Scientist: Let's begin with the two sequences. The target is a GAF domain-containing protein from Nitrospirota, possibly one domain of a longer chain: MRRDTAELNVIYEISKLLGSSLDIHRTLKMTMKFLCVFLDLKRATVALMEDSELVVRAAHGLSRGEIELGRYKKGEGVMGQVAKSGYPIVIPNIKDEPFFLNKTGARPDIGNEDVAFLCVPVKFGREILGVLSVDRPLESKGISLDDDLRLLKIVSALIAQAVRLHGQVQQEK
The starting binder is a helical minibinder of 64 residues: SRALEELERLIREAGKRNGILAAIIAALVEFQRERVRSPEAYERWLENAIEALREFEEEERRRR

Predicted complex (target, then binder):
């Protein structure tokens, strides 16, 4: 109720400036950083669909080498499953999920790390442009994973707008 | 409060160059505002958010 009004006002004010936002890589990189800093998340990653393969294009909390290893085929691992289905996946603790793929190598101690993993599609209409994922430390008291999921859906929608605006600008060149 | 006013100013400054990023930042701020349970935790969060946005503003200056 109160949240709906504030979100609409912000979105309206920002949409008037959408045409000036052309730096997609900077936008994605800073989004990952702000997700981690503002929400106390351990890692954040966005991967974009390129020729039927997800490729990590921005992250925070991962090294450059770890980011370069982040490639997923559709249906491969949690990221690939979200990209294939278009539905989010929430893993309340990654140590309890036997099929979790750690392709980036960023989580070398899966059995010793209590983090939730949330992955949402980055989609525009029916088109799946990529996926957004975050790791939330379970020590965060009072944090609802349902609330995290709701926010990530909002953030992923804004990311989708940025990706589509960037694609439109490139086509017209 | 002064801290909240500074945060809002920094969001507006970010929006002058990147409207979608500013919209994302605003959504993160609103989400956290709804969840913070104590004035002390909220103030600490505000300080951290302000510092992160000031660092961003400085980095944007250096990219010119």
Where does the binder sit?

Colleague: Mostly against two helical stretches of the target, roughly Ser20 to Leu39 and Asp147 to Leu165, with a few loop residues at the edges. That surface mixes greasy residues, such as Met30, Phe34, Phe38, Leu151 and Leu158, with charged ones, such as Arg26, Lys33 and Asp147. The binder covers it with its second and third helices. Keep in mind that the structures and the binding outcomes alike come from a computer model's judgement of the interface, not from an experiment.

Scientist: I wonder if you could help me understand the effect of Ala26→Ser + Arg35→Gln on how well the binder recognises the target. Both positions are in the binder's second helix.

Colleague: Recognition is predicted to suffer badly, so the starting design remains the best design so far. Ala26 has no lasting contact with the target, and neither does Ser26. Arg35 lies against target Ile143, with the like charge of target Arg136 nearby, and Gln35 keeps the Ile143 contact. Relieving that repulsion evidently doesn't rescue the mutant. The binder's Ile20 also loses its contact with target Gln161. These contacts don't account for so large a drop, and the two substitutions can't be separated.

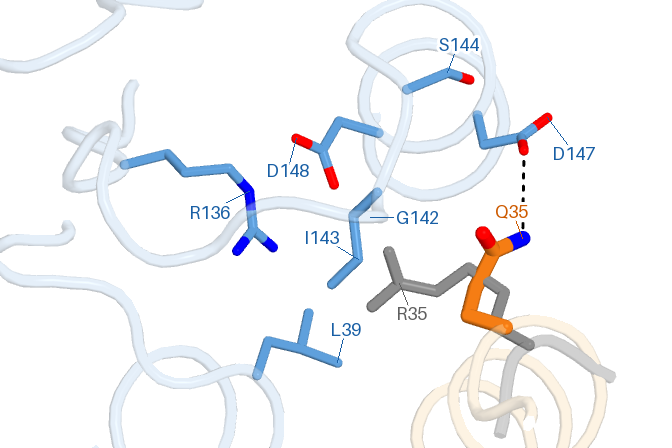
Close-up of Arg35→Gln near target residues Arg136, Ile143 and Asp147, with the old side chain in gray, the new one in orange and the target's residues in blue. Each close-up shows one of several predicted models, with close polar atoms joined by dashes; the discussion ignores those that don't recur across predictions.

Scientist: Would Ala22→Val, also in the second helix, likely compromise the hold of the binder on the target?

Colleague: Yes, the predictions have it compromised severely, and the substitution is dropped. Ala22 makes no lasting contact with the target, and the model can't place Val22 reliably, so there are no new contacts to read. Valine is bulkier than alanine, so crowding is a possible cause, but that is only an inference.

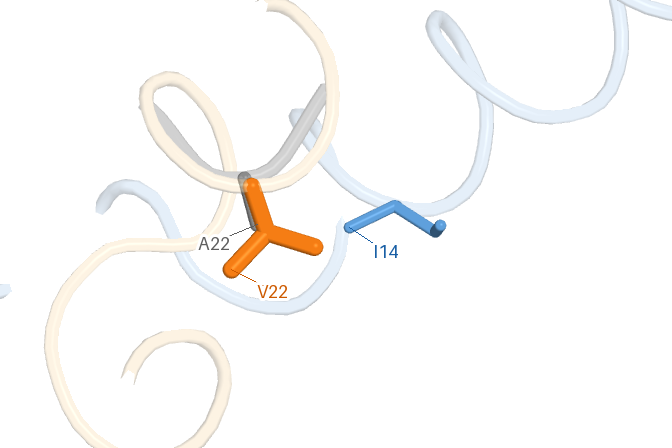
Close-up of Ala22→Val, with target residue Ile14 drawn.

Scientist: How does Trp45→Met look for binding? This one is in the third helix.

Colleague: Poor; binding is predicted to deteriorate, and the best design so far is unchanged. Trp45 rests on target Phe38 and also hydrogen-bonds to that residue's backbone. Met45 still touches Phe38 but loses the hydrogen bond, probably because its side chain has no N–H group to offer. Elsewhere on the binder, Leu28 loses target Leu39 and Phe56 loses target Phe34.

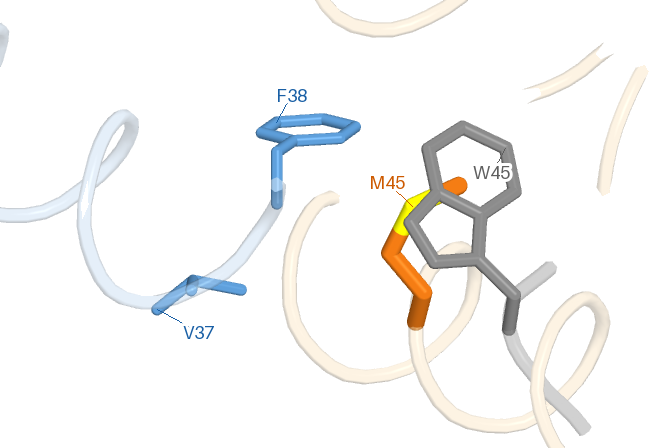
Close-up of Trp45→Met beside target residues Val37 and Phe38.

Scientist: Relative to the best design so far, would Glu59→Met, further along the third helix, be expected to raise or lower binding to the target?

Colleague: Lower it, most likely, and by a large margin, so Glu59 stays. Glu59 forms a salt bridge with target Arg26, while Met59 only grazes that arginine. The likely reason is that methionine has no charge with which to answer Arg26. The binder's Arg35 picks up a contact with target Asp147, but this doesn't make up for the loss.

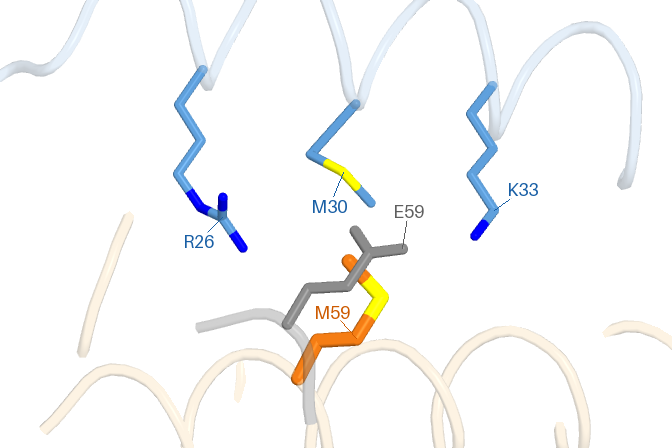
Close-up of Glu59→Met near target residues Arg26, Met30 and Lys33.

Scientist: I wonder if you could help me understand the effect of Ile25→Phe on how well the binder recognises the target. We're back in the second helix.

Colleague: Recognition is expected to fall sharply, and Ile25 is kept. It nestles against target Phe34 and Phe38. The model finds no trustworthy placement for Phe25, so its contacts can't be described. Perhaps the larger ring doesn't fit the space that isoleucine fills.

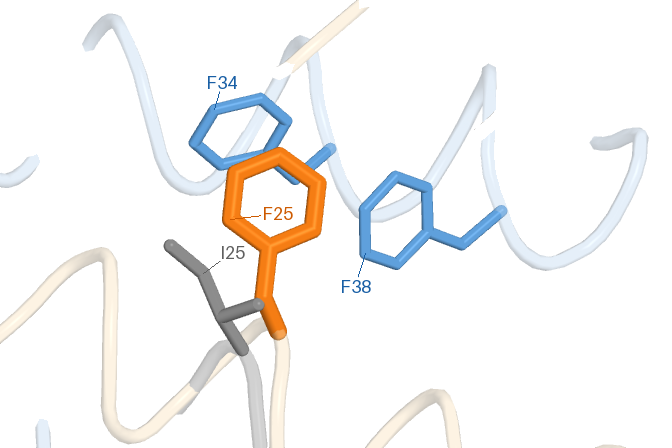
Close-up of Ile25→Phe, laid onto the earlier design's pose, with target residues Phe34 and Phe38.

Scientist: Would Glu60→Phe, in the third helix, likely compromise the hold of the binder on the target?

Colleague: Yes, the hold is predicted to weaken, though less drastically than with Glu59→Met. The best design so far stands. Glu60 makes a salt bridge with target Arg26, and Phe60 finds no stable partner on the target. The lost charge pairing is a reasonable explanation. The binder's Phe56 also lets go of target Phe34.

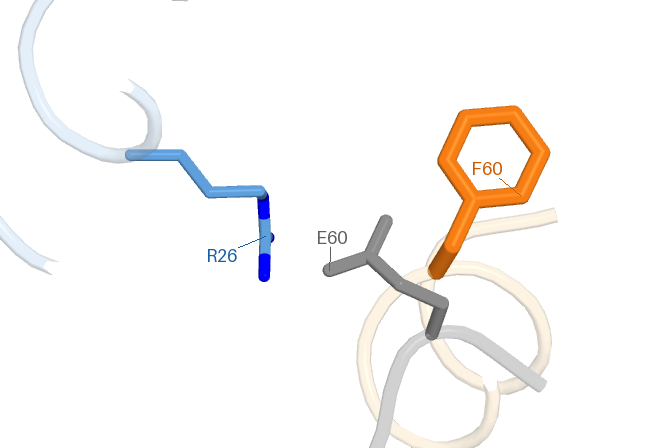
Close-up of Glu60→Phe, with target residue Arg26.

Scientist: How does Leu21→Ile look for binding? It's near the start of the second helix.

Colleague: Unfavourable; the predictions show binding getting worse, so Leu21 remains. It sits on target Met30 and Phe34. Ile21 keeps both and adds target Thr27, so its own contacts don't explain the decline. The one visible loss is next door, where the binder's Ile20 no longer meets target Leu158. The two side chains are equal in size but branch differently, which may matter here.

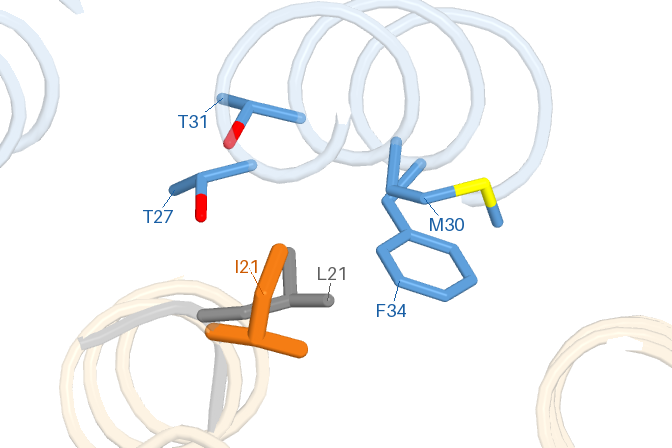
Close-up of Leu21→Ile among target residues Thr27, Met30, Thr31 and Phe34.

Scientist: Relative to the best design so far, would Leu28→Phe, in the middle of the second helix, be expected to raise or lower binding to the target?

Colleague: Lower it, and by a lot, according to the predictions. The substitution isn't kept. Leu28 is a hub, touching target Phe34, Leu35, Phe38, Leu39 and Leu151. Phe28 has no reliable modelled position, so what replaces those contacts is unknown. The bigger, rigid ring may be too much for a spot already enclosed by five residues.

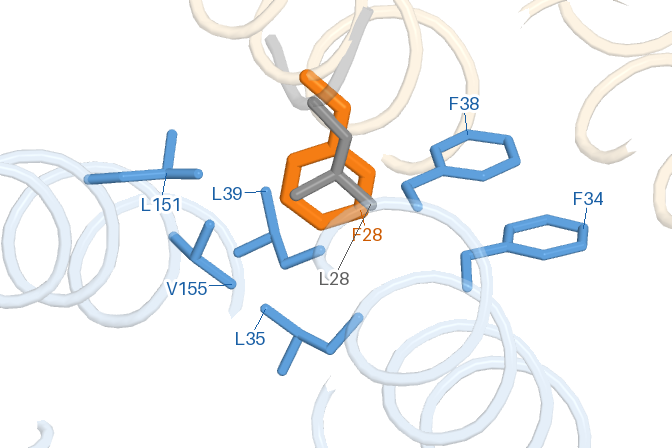
Close-up of Leu28→Phe surrounded by target residues including Phe34, Phe38, Leu39 and Leu151.

Scientist: I wonder if you could help me understand the effect of Glu55→Phe + Arg63→Ile on how well the binder recognises the target. Both lie in the third helix.

Colleague: Recognition is predicted to be much poorer, and neither substitution is carried forward. Glu55 has a salt bridge with target Lys33, and Phe55 merely leans on that lysine. Arg63 has a salt bridge with target Asp23 despite the like charge of target Arg26 nearby, and Ile63 keeps only a contact with Arg26. Losing two charge pairs probably hurts, but the whole binder also shifts in the model, and the separate contributions can't be told apart.

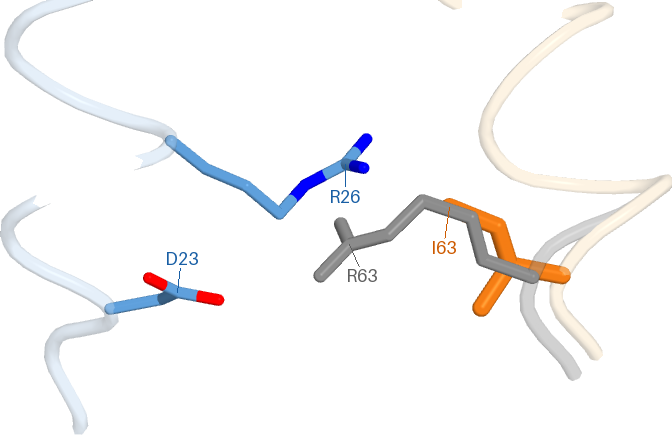
Close-up of Arg63→Ile near target residues Asp23 and Arg26.

Scientist: Would Arg17→Phe, at the end of the first helix, likely compromise the hold of the binder on the target?

Colleague: Unlikely; the hold is predicted to tighten, and this mutant becomes the best design so far. The contacts don't say why. Arg17 only brushes target Ser20, and Phe17 has no lasting contact with the target at all. I'd record the gain and leave its cause open.

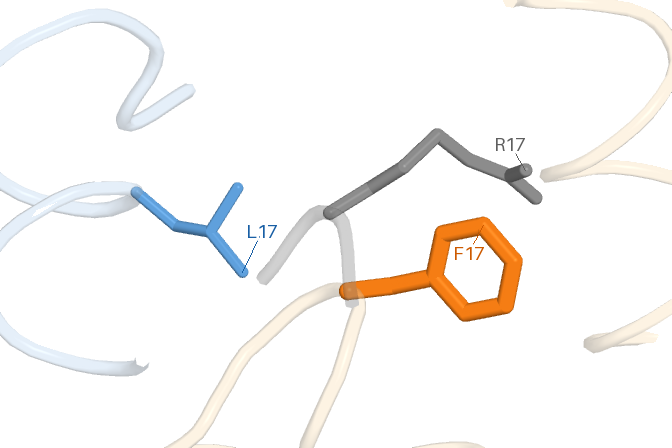
Close-up of Arg17→Phe, with target residue Leu17 drawn.

Scientist: So Phe17 is now in place. How does Phe56→Tyr, in the third helix, look for binding?

Colleague: Promising: binding is predicted to improve again, and Tyr56 joins Phe17 in the best design so far. Phe56 lies on target Met30 and Phe34, and Tyr56 does the same, so the aromatic ring keeps its role. The added hydroxyl makes no recorded hydrogen bond to the target, and the binder's Ile20 even loses target Leu18 and Leu158. The contacts therefore show that tyrosine is accommodated, not why it is better.

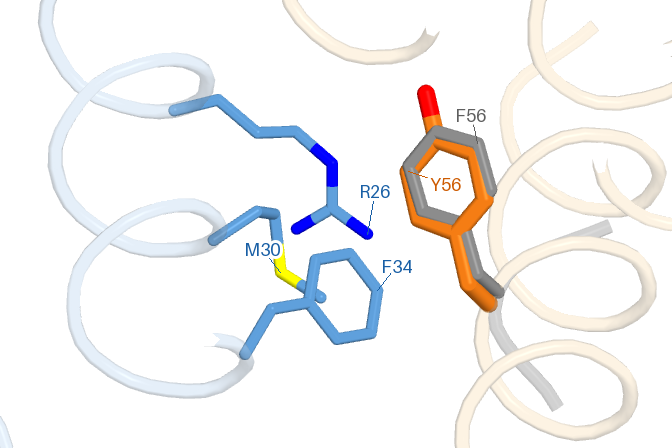
Close-up of Phe56→Tyr with target residues Arg26, Met30 and Phe34.

Scientist: Relative to the best design so far, would Leu53→Val + Glu60→Arg, both in the third helix, be expected to raise or lower binding to the target?

Colleague: Lower it substantially, the predictions say, so both are rejected. Leu53 spans target Phe34 and Phe38, whereas the shorter Val53 reaches only Phe34. Glu60 gives up its salt bridge with target Arg26, and Arg60 gains no stable contact, as expected when one positive charge faces another. The binder's Val29 also loses target Phe38, and its Arg35 loses target Ile143. Which substitution does more harm can't be judged from the pair.

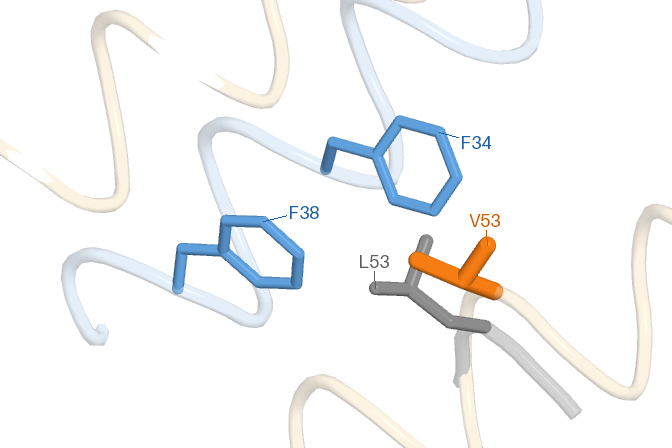
Close-up of Leu53→Val with target residues Phe34 and Phe38.

Scientist: I wonder if you could help me understand the effect of Ile20→Val + Leu53→Arg on how well the binder recognises the target. That's one position in each of the two contacting helices.

Colleague: Recognition is again forecast to drop steeply, and the best design so far is untouched. Ile20 rests on target Ala162, and Leu53 on target Phe34 and Phe38. Neither replacement can be positioned with confidence. A charged arginine is probably a bad match for two phenylalanines, but the share due to Val20 is unknown.

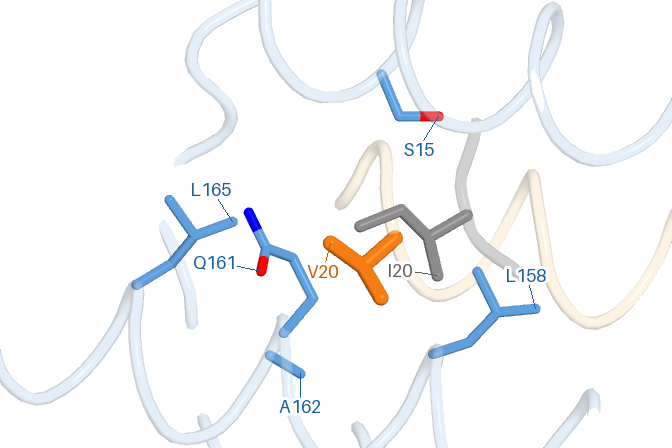
Close-up of Ile20→Val near target residues Leu158, Gln161, Ala162 and Leu165.

Scientist: Would Phe31→Tyr + Asn48→Arg likely compromise the hold of the binder on the target? The first is in the second helix, the other in the third.

Colleague: Unlikely; the hold is expected to strengthen, and both substitutions are carried forward. Phe31 touches only target Leu151. Tyr31 keeps that contact, adds target Leu39, Asp147 and Asp148, and hydrogen-bonds to both the side chain and the backbone of Asp148. Asn48 barely meets target Val37, while Arg48 forms a salt bridge with target Asp40. The binder's Arg35 loses its salt bridge with Asp148 in exchange. New polar and charged pairings plausibly drive the gain, though the two substitutions can't be credited separately.

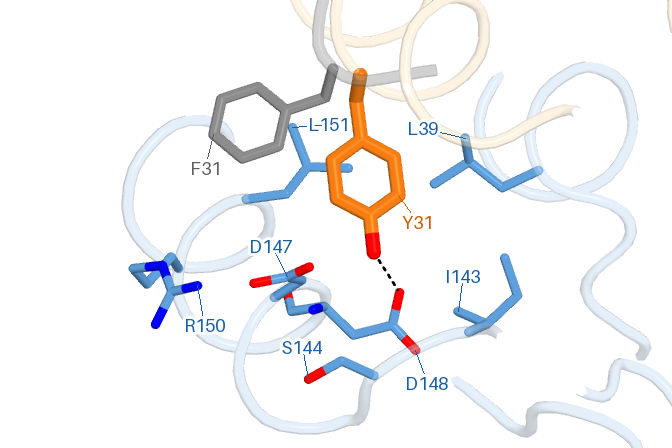
Close-up of Phe31→Tyr with target residues Leu39, Asp147, Asp148 and Leu151.

Scientist: With Tyr31 and Arg48 now included, how does Gly19→Thr + Glu60→Gln look for binding? Position 19 starts the second helix, and position 60 is in the third.

Colleague: Discouraging; binding is predicted to weaken, so neither is adopted. Gly19 has no lasting contact with the target, and Thr19 adds only faint ones with target Ile14 and Leu18. Glu60 has a salt bridge with target Arg26, which Gln60 replaces with a hydrogen bond. Giving up the negative charge may cost something, but Thr19 could be equally responsible.

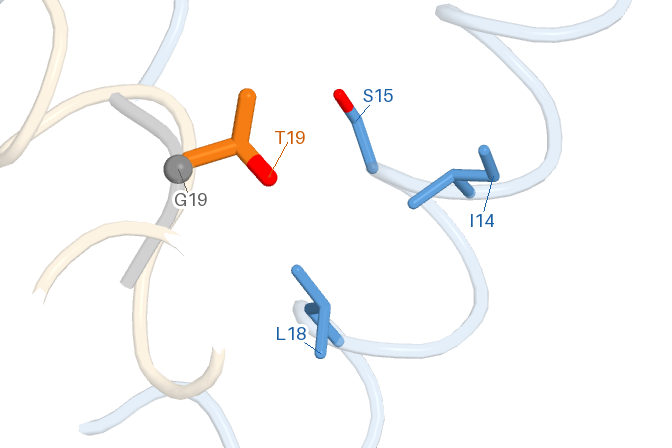
Close-up of Gly19→Thr near target residues Ile14, Ser15 and Leu18.

Scientist: Relative to the best design so far, would Ala27→Leu, in the second helix, be expected to raise or lower binding to the target?

Colleague: Neither; the predictions leave binding about the same, and Ala27 is retained. Ala27 only skims target Leu151 and Ile154, while Leu27 settles firmly on both. However, the binder's Ala23 loses target Leu158, which may offset the gain.

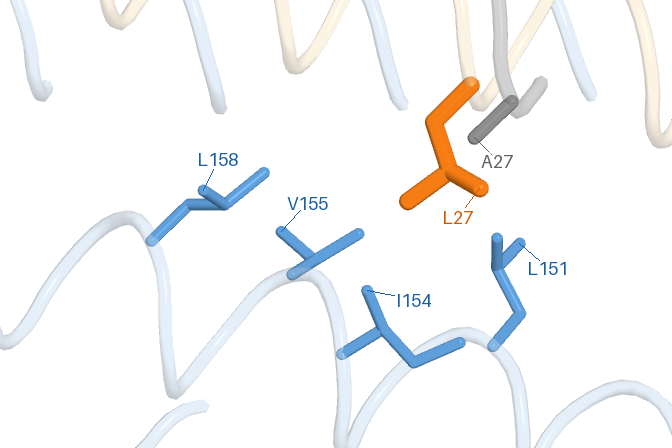
Close-up of Ala27→Leu with target residues Leu151, Ile154, Val155 and Leu158.

Scientist: Which design stands as the overall best, then?

Colleague: The one carrying Arg17→Phe, Phe31→Tyr, Asn48→Arg and Phe56→Tyr. It is predicted to bind far better than the starting design, and the model is confident of its interface. Whether it really binds is unknown. Its sequence is: SRALEELERLIREAGKFNGILAAIIAALVEYQRERVRSPEAYERWLERAIEALREYEEEERRRR

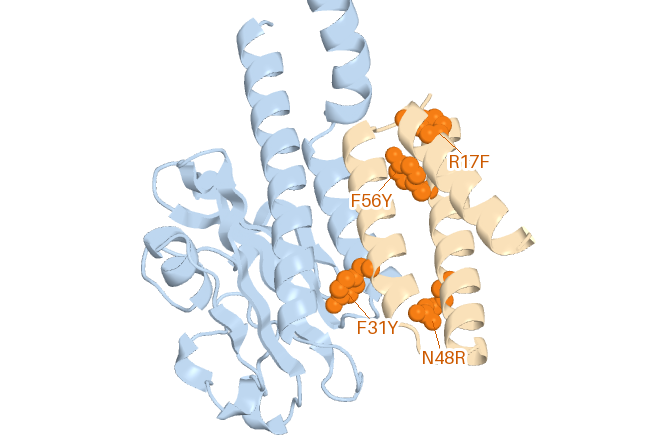
The whole final complex, with the target in pale blue, the binder in pale orange and the side chains that differ from the start shown as orange spheres.

Scientist: What does this target want from a binder?

Colleague: The predictions favor a greasy centre with charged edges. In the second helix, keep Leu21, Ile25 and Leu28 against the target's Met30, Phe34 and Phe38. Even a change of branching at 21 is predicted to cost something, and phenylalanine at 25 or 28 far more. Ala22 should stay small, as valine fares badly there, while position 27 tolerates either alanine or leucine.

In the third helix, Trp45 suits target Phe38, and an aromatic ring at 56 suits Met30 and Phe34, with tyrosine preferred over phenylalanine. Leu53 looks worth keeping, though both of its replacements were tested alongside other substitutions.

Around the edges, match charges. Target Arg26 favors acids at 59 and 60: the evidence for Glu59 is clear, and at 60 phenylalanine alone is worse, while arginine and glutamine also fail, but in company. Glu55 facing Lys33 and Arg63 facing Asp23 look useful too, though they were only changed together. Tyr31 beside Asp148 and Arg48 beside Asp40 are favored as a pair.

Avoid oversized side chains in the packed centre, and avoid greasy or positive ones opposite Arg26. Remember too that Arg17→Phe is predicted to help without any contact to explain it, so contacts alone don't tell the whole story.